# Editing a Nanobody Against a Protein-Tyrosine-Phosphatase

The target is a protein-tyrosine-phosphatase from Endozoicomonadaceae; the sequence may be one domain of it.

Target sequence: MIIRVLFVCLGNICRSPTAHGVFVKQIVDAGLSENIHVDSAGTSGWHKGSLPDSRSMEVALAKGYDLSFIRSRQVLLDDYRKQDLILAMDKENLETLRSQCPEEFQQKLGLFLSFVDSVSAREVPDPYYDGDENFEQVLSLIEDGGFALLKHLQKSHASGLCSFPMGA

Starting nanobody, numbered sequentially from its first residue: EVQLAESGGGLVEPGGSLRLSCAASGRVLSILRMGWGRQAPGKQRELVATIYLEGNPFYVDSVKGRFTISRDNAKNTVYLQMNSLKPEDTAVYYCNARYLSLDRTLKESWGQGTQVTVSS

Here is the predicted structure of the unmutated complex.
């Protein structure tokens, strides 16, 4: 059984491609490439077809995460059916997803950082208009989120359950 | 591999202006960042200005307000407009690029340098 995870932000150029590339490496390192499929998309199609932001790619590559296979795309209606978890970077992304998601799939939507027990803020900030130090902070937060998500999926796979933690 | 070709250096009086240019060539996936460093005699190379593919510039404090970096992505060319030049700006100026190679590895290239001399 393959678990399908979709990371979603606004433009699919900074936050969700970073989550995508980080989580792919975490899955590979855990030997779970046959069990988990990862994708990313944006609530907007403004950047469709673009590589991730150069700043995101640079900071990620410095830590060994390759984002260069990712091209920006907008969330499609078929994503709500095909994906098992649809993980928004922030509350604005989540609200947009909820407004477009068919009622029967609403339970798939949640905040990415809801999997992290120790984080009071459950949002990944948008670094697009900020300085370089914010991209590094965003990367570090995404790493924490990815590890927590991976642990959750490993427990859920063993039990046959795939659901959000309480409070998502 | 990226090759970098600088031009535009020369001798100028204090308060004068120069415009450096640097063209990048070679097969790459993307040139993420281009910029300029400089090395004065007996000193370490220091960063001067950089600009990302998306147009976001950075300047060291000593040149802020006097130098302007710009980039033509269609030509893979970076420019440094240097105004209000001072004797302490005298250095060899090196073009720099950080790029994603075809094998998806982050790499860095430096040019051979162009001399800028500011003296009366």

Every structure and every binding outcome here is computed, not measured, so read each effect as a model's prediction.

## Trial 1: Glu54→His

The template is the starting design. Glu54 sits in CDR2 and carries a negative charge; the edit replaces it with the smaller-charged, aromatic ring of histidine. The model gives the template no reliable pose, so the contacts of Glu54 cannot be stated.

Affinity class for Glu54→His: compromised, by prediction. The template stays as it was. The variant has no reliable pose either, so contacts cannot explain the result.

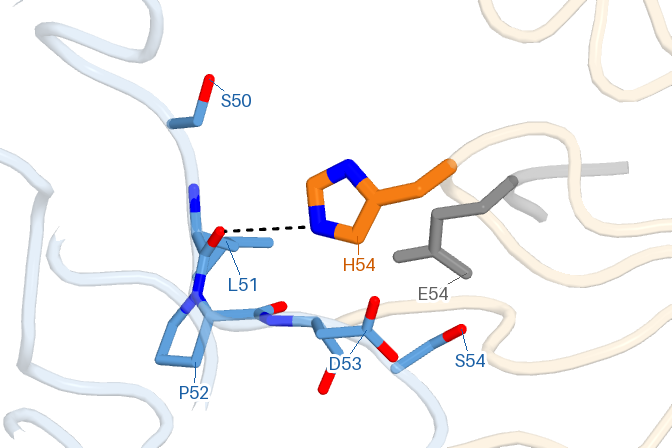
Close-up of Glu54→His, with the old side chain in gray, the new one in orange and target residues Ser50, Leu51, Pro52, Asp53 and Ser54 in blue. Each close-up shows one of several predicted models, with close polar atoms joined by dashes; a bond that most other predictions lack is treated as absent in the text.

## Trial 2: Leu32→Tyr

Leu32 is a nonpolar residue in CDR1. The edit puts in tyrosine, which is larger, aromatic and carries a hydroxyl. The template is still the starting design, so what Leu32 touches remains unknown.

So, the Leu32→Tyr variant versus the running best: the variant is predicted to bind weaker. The template is kept. Again no dependable pose emerges, and the cause stays open.

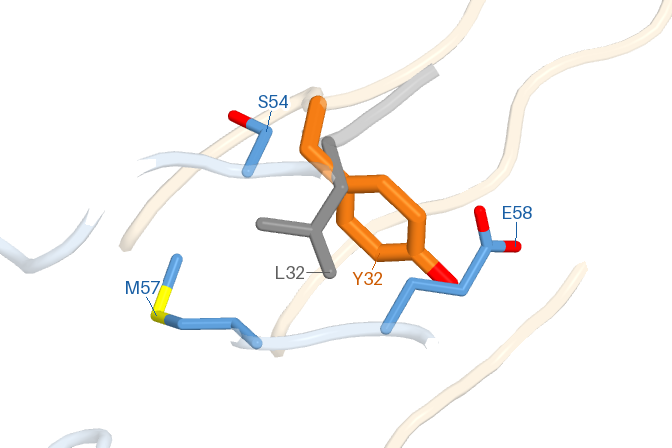
Close-up of Leu32→Tyr beside target residues Ser54, Met57 and Glu58.

## Trial 3: Glu54→Trp

This edit returns to position 54 in CDR2, now with tryptophan, a bulky and mostly nonpolar aromatic. The contacts of the template's Glu54 are still undefined.

In our computational screen, Glu54→Trp was predicted to weaken binding, and the template does not change. The pose is not trustworthy here either. Histidine and tryptophan both lack the full negative charge of glutamate, so the acid may matter at this position, though that is only an inference.

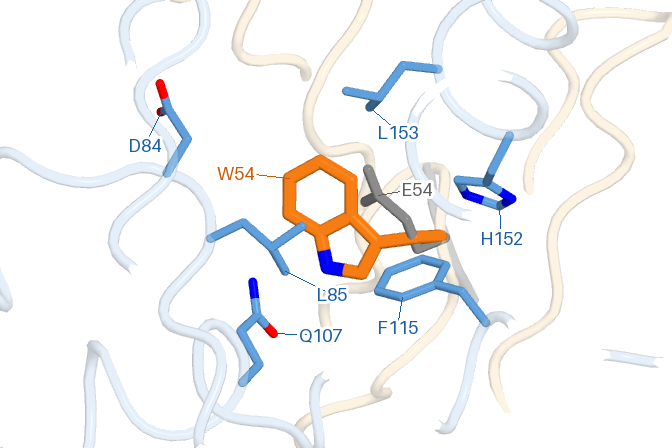
Close-up of Glu54→Trp, with the old binder laid onto the new pose, and target residues Asp84, Leu85, Gln107, Phe115, His152 and Leu153.

## Trial 4: Asn56→Ile / Leu100→Tyr / Arg104→Val

Three edits arrive together. Asn56, in CDR2, changes from polar to nonpolar. Leu100, in CDR3, becomes a larger aromatic. Arg104, also in CDR3, loses its positive charge. None of the three has a defined contact in the template.

Following Asn56→Ile / Leu100→Tyr / Arg104→Val, binding to the target was reduced, according to the model. The template stands. With no reliable pose and three simultaneous changes, the loss cannot be assigned to any one of them.

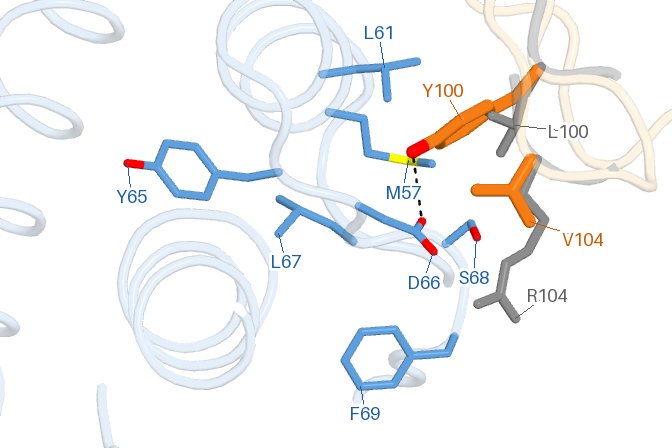
Close-up of Leu100→Tyr and Arg104→Val with target residues Met57, Leu61, Tyr65, Asp66, Leu67, Ser68 and Phe69.

## Trial 5: Leu53→Arg

Leu53 lies in CDR2, next to Glu54. The edit trades a nonpolar side chain for a long, positively charged one. The contacts of Leu53 in the template are undefined.

On this prediction, Leu53→Arg would make binding stronger, and the variant becomes the new template. Contacts can now be read: Arg53 hydrogen-bonds to the backbone of the target's Pro52 and to the target's Ser54, and it also packs against Ser54. A likely reason is that arginine can form side-chain hydrogen bonds, which leucine cannot.

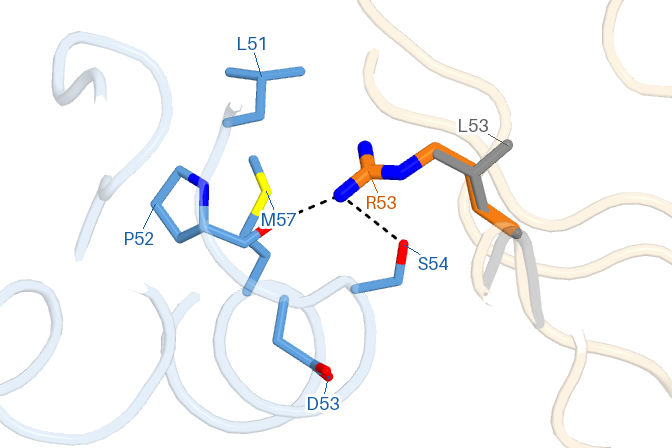
Close-up of Leu53→Arg with target residues Leu51, Pro52, Asp53, Ser54 and Met57.

## Trial 6: Leu106→Met

Leu106, in CDR3, packs against the target's Leu61. Methionine is also nonpolar, but longer and more flexible.

The Leu106→Met variant binds the target about equally, probably. The template is unchanged. Met106 keeps the contact with Leu61 and adds packing on the target's Glu58, while the binder's Leu100 loses its own packing on Leu61. The gain and the loss may offset each other.

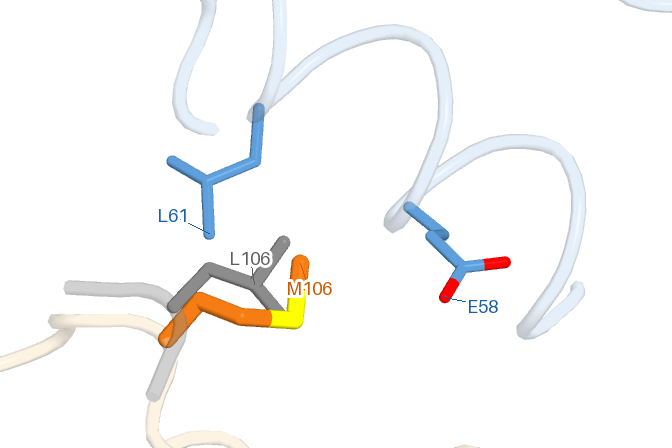
Close-up of Leu106→Met with target residues Glu58 and Leu61.

## Trial 7: Arg33→Tyr

Arg33 is in CDR1 and makes only marginal contact with the target's Glu58. The edit replaces its positive charge with a neutral aromatic ring.

Affinity class for Arg33→Tyr: compromised, and by a wide margin, in the model's estimate. The template is retained. The variant no longer has a reliable pose. Losing a positive charge near an acidic target residue is a plausible cause, even though the direct contact looked slight.

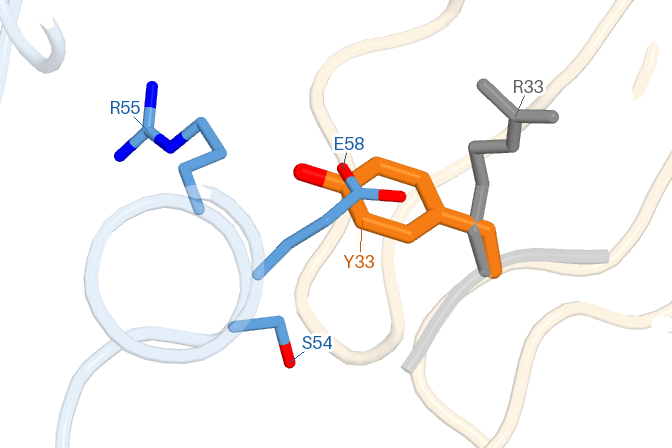
Close-up of Arg33→Tyr, with the variant laid onto the earlier design's pose, and target residues Ser54, Arg55 and Glu58.

## Trial 8: Arg53→Ser

Arg53, in CDR2, hydrogen-bonds to the backbone of the target's Pro52 and to the target's Ser54, and packs on Ser54. Serine is polar too, but short and uncharged.

So, the Arg53→Ser variant versus the running best: the variant is predicted to bind weaker. Arg53 stays in the template. The pose becomes unreliable, so no replacement contacts can be named. Serine is probably too short to stand in for arginine: polarity alone does not seem to be enough.

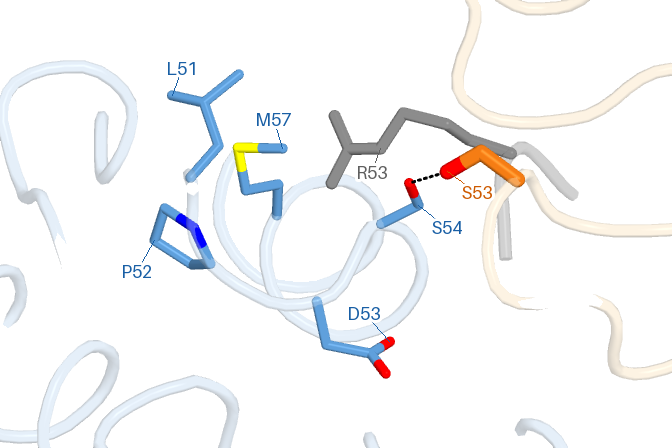
Close-up of Arg53→Ser with target residues Leu51, Pro52, Asp53, Ser54 and Met57.

## Trial 9: Arg104→Leu

Arg104, in CDR3, forms a salt bridge with the target's Asp66 and a hydrogen bond to the target's Ser68. Leucine offers neither charge nor a polar group.

In our computational screen, Arg104→Leu was predicted to weaken binding, and by a large amount. The template keeps its arginine. No reliable pose remains. The likely reason is that a nonpolar side chain cannot pair with Asp66 or hydrogen-bond to Ser68.

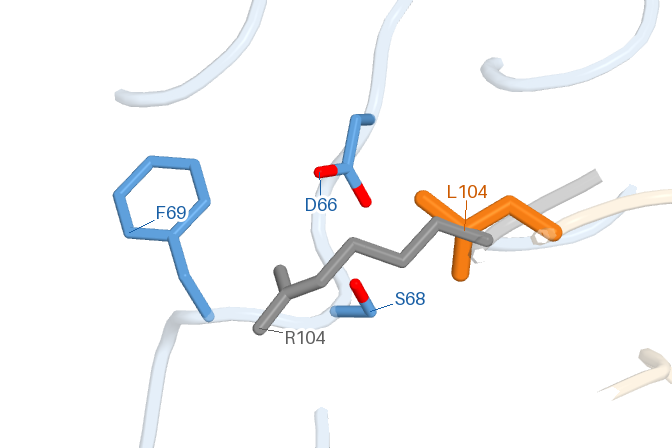
Close-up of Arg104→Leu with target residues Asp66, Ser68 and Phe69.

## Trial 10: Asn56→Asp

Asn56, in CDR2, has only a glancing contact with the target's Arg55. The edit keeps the size of the side chain nearly constant and adds a negative charge.

Following Asn56→Asp, binding to the target was unaltered, as far as the model can tell. The template carries on as before. Asp56 does form a salt bridge with Arg55 and packs on it, but elsewhere Leu32 loses packing on the target's Glu58 and Leu100 loses packing on its Leu61. Those losses may cancel the new charge pair.

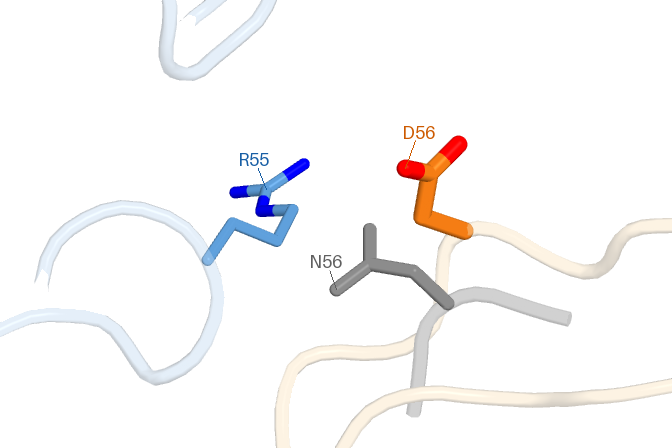
Close-up of Asn56→Asp with target residue Arg55.

## Trial 11: Ser30→Arg

Ser30, in CDR1, lies at the edge of contact with the target's Leu51. The edit puts a long, positively charged side chain in place of a small polar one.

On this prediction, Ser30→Arg would make binding no different, and the template is not replaced. Arg30 packs on Leu51 and hydrogen-bonds to the backbone of the target's Pro52, and the binder's Asn56 gains a hydrogen bond to the target's Arg55. Meanwhile Arg53 loses its hydrogen bonds to Pro52 and Ser54, and Leu32 loses packing on Met57. The new arginine may simply take over work that Arg53 was already doing.

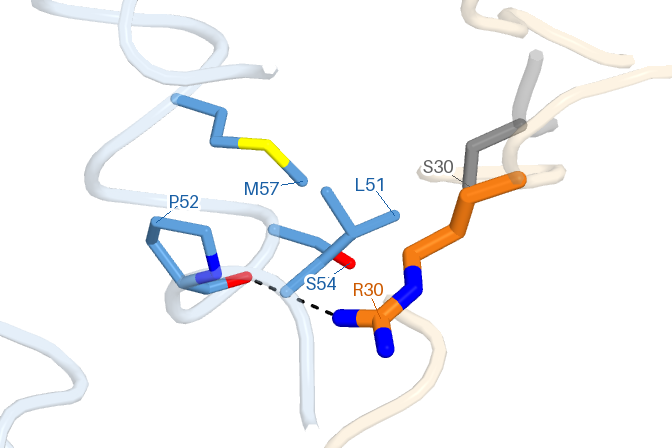
Close-up of Ser30→Arg with target residues Leu51, Pro52, Ser54 and Met57.

## Trial 12: Phe58→Arg

Phe58, in CDR2, has no steady contact with the target. The edit exchanges an aromatic, nonpolar side chain for a positively charged one.

The Phe58→Arg variant binds the target better, probably, and it becomes the template. Arg58 comes only marginally into contact with the target's Asp132, and the binder's Leu100 shifts its packing from Leu61 to Ser68. Attraction between opposite charges at Asp132 may help, but such a slight contact is thin evidence.

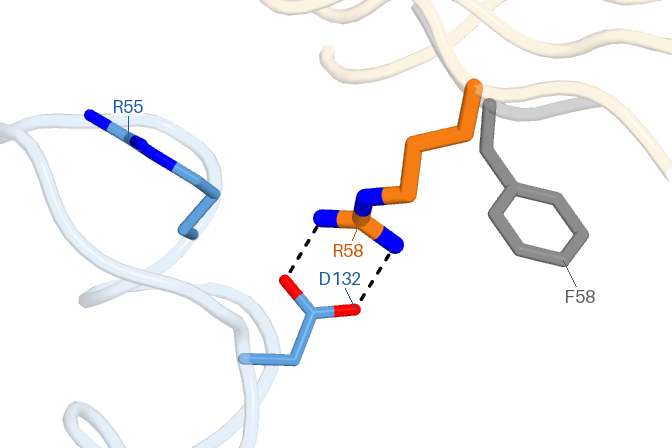
Close-up of Phe58→Arg with target residues Arg55 and Asp132.

## Trial 13: Arg98→Lys

Arg98, in CDR3, makes a salt bridge with the target's Glu58. Lysine keeps the positive charge on a different end group.

Affinity class for Arg98→Lys: unaltered, by prediction. The template keeps Arg98. Lys98 makes the same salt bridge with Glu58, which suggests that the charge matters more here than the choice between these two residues.

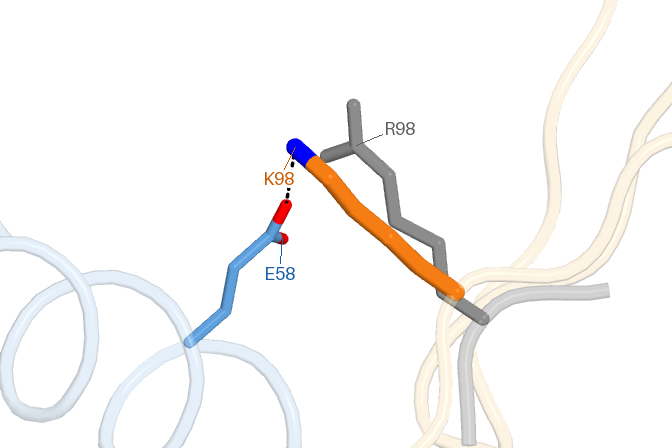
Close-up of Arg98→Lys with target residue Glu58.

## Trial 14: Asn56→Leu

Asn56 in CDR2 still only grazes the target's Arg55. Here a nonpolar side chain replaces the polar one.

So, the Asn56→Leu variant versus the running best: they are predicted to bind the same. The template remains. Leu56 packs on Arg55, yet this brings no predicted gain, just as the aspartate brought none. Position 56 may contribute little.

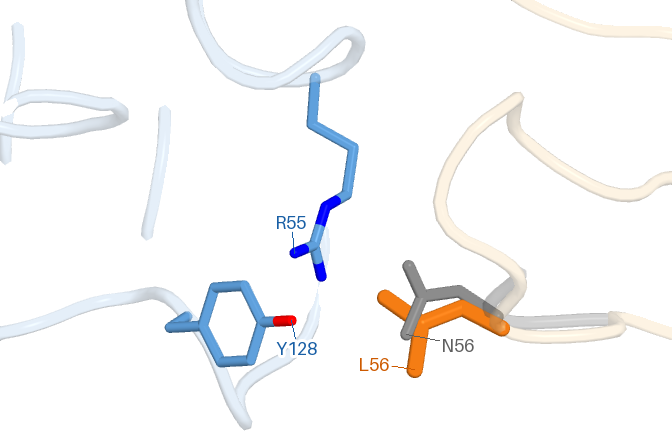
Close-up of Asn56→Leu with target residues Arg55 and Tyr128.

## Trial 15: Ser30→Val

Ser30 in CDR1 still has just a marginal contact with the target's Leu51. Valine is compact and nonpolar.

In our computational screen, Ser30→Val was predicted to strengthen binding, and the variant is the new template. Val30 packs on Leu51, while the binder's Leu100 moves its packing from Ser68 back to Leu61. Pairing nonpolar with nonpolar at Leu51 is the likely benefit.

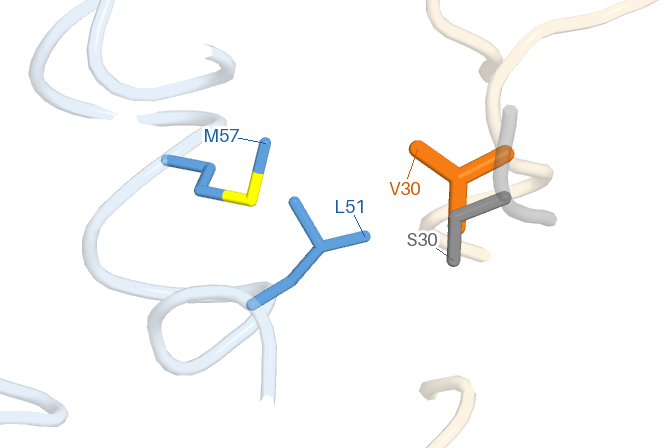
Close-up of Ser30→Val with target residues Leu51 and Met57.

## Trial 16: Leu100→Ile

Leu100, in CDR3, packs on the target's Leu61. Isoleucine is equally nonpolar and the same size, but branches closer to the backbone.

Following Leu100→Ile, binding to the target was enhanced, on the model's reading, and the template now carries Ile100. The packing on Leu61 is retained, and the binder's Arg98 gains packing on Glu58. These contacts only partly account for the improvement.

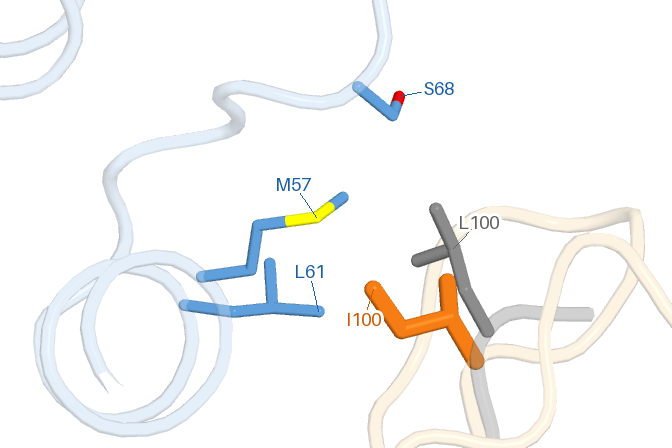
Close-up of Leu100→Ile with target residues Met57, Leu61 and Ser68.

## Trial 17: Thr105→Arg

Thr105, in CDR3, has a fringe contact with the target's Leu61. The edit adds length and positive charge.

On this prediction, Thr105→Arg would make binding no different, and the template is left alone. Arg105 also stays at the fringe of Leu61, a nonpolar residue that gives the added charge no partner.

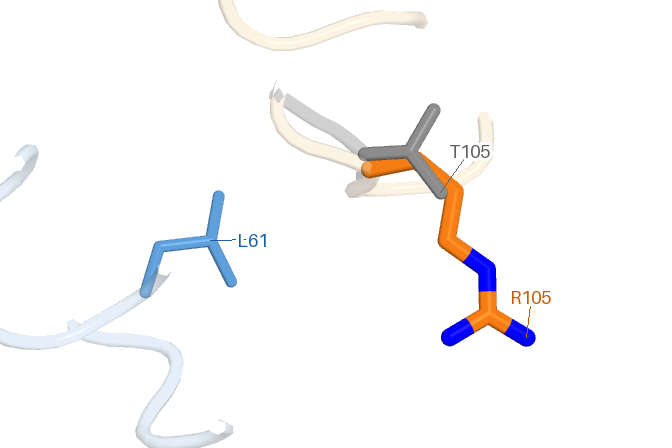
Close-up of Thr105→Arg with target residue Leu61.

## Trial 18: Pro57→Thr / Arg98→Lys / Lys107→Arg

Three edits come together again. Pro57, in CDR2, and Lys107, in CDR3, have no steady contact with the target. Arg98, in CDR3, packs on the target's Glu58 and forms a salt bridge with it.

The Pro57→Thr / Arg98→Lys / Lys107→Arg variant binds the target better, probably, and it replaces the template. Lys98 keeps both contacts with Glu58; Thr57 and Arg107 still touch nothing steadily. Elsewhere, Leu32 gains a backbone hydrogen bond to the target's Ser54 and Arg33 a salt bridge with Glu58, while Tyr52 loses its contacts with those two residues. The benefit cannot be credited to a single edit; Arg98→Lys alone, in an earlier template, made no predicted difference.

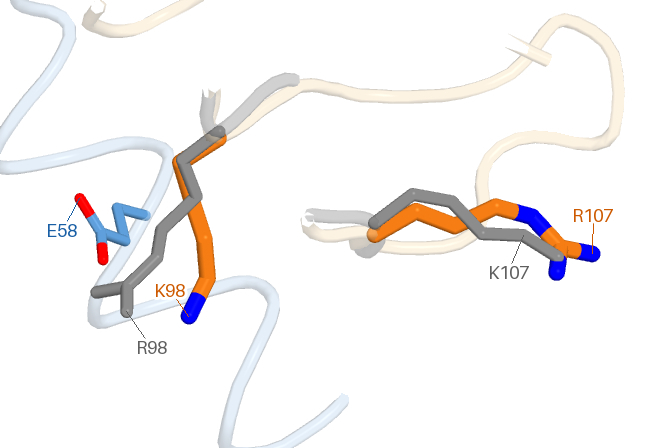
Close-up of Arg98→Lys and Lys107→Arg with target residue Glu58.

## The final design

The variant from Trial 18 is the overall best, and its predicted binding is far better than that of the starting design. Its interface is now modelled with confidence.

Final nanobody: EVQLAESGGGLVEPGGSLRLSCAASGRVLVILRMGWGRQAPGKQRELVATIYREGNTRYVDSVKGRFTISRDNAKNTVYLQMNSLKPEDTAVYYCNAKYISLDRTLRESWGQGTQVTVSS

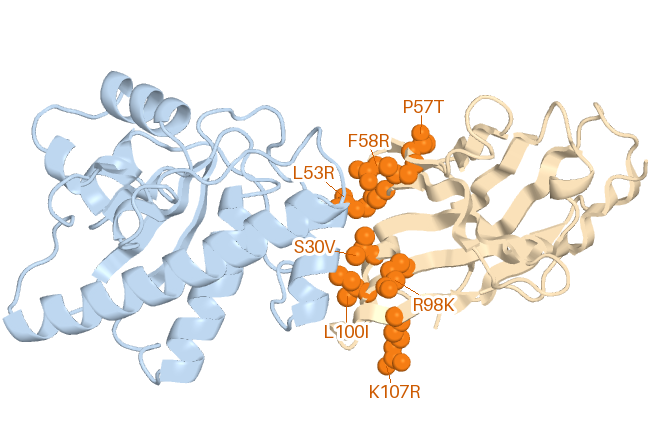
The whole final complex, with the target in pale blue, the binder in pale orange and the side chains that differ from the start as orange spheres.

## What this target wants from a binder

The predictions favor positive charge opposite the target's acidic residues. Arg104 pairs with Asp66, and its loss to leucine is among the costliest edits. Position 33 favors arginine over tyrosine, with Glu58 as its partner in the final model. Position 98 accepts arginine or lysine, both of which pair with Glu58. Arg58 is favored over phenylalanine and forms a salt bridge with Asp132 in the final design.

Around the target's Pro52 and Ser54, position 53 favors a long side chain that can hydrogen-bond: arginine does better than leucine or serine. Glu54 is best kept, since histidine and tryptophan are both predicted to be worse. In the final model it hydrogen-bonds to Ser54, despite sitting close to the like-charged Asp53.

Nonpolar target residues call for nonpolar partners. Valine at position 30 suits Leu51 better than serine, while arginine there brings no gain. Isoleucine at 100 is favored over leucine against Leu61, and position 106 tolerates leucine or methionine. Leu32 is preferred to tyrosine.

Some positions offer little. Aspartate and leucine at 56, and arginine at 105, change nothing noticeable, so a new contact is not always a gain. The effects of positions 57 and 107 remain unseparated. Above all, avoid removing the charges at 33 and 104, and check whether a new contact costs an old one elsewhere.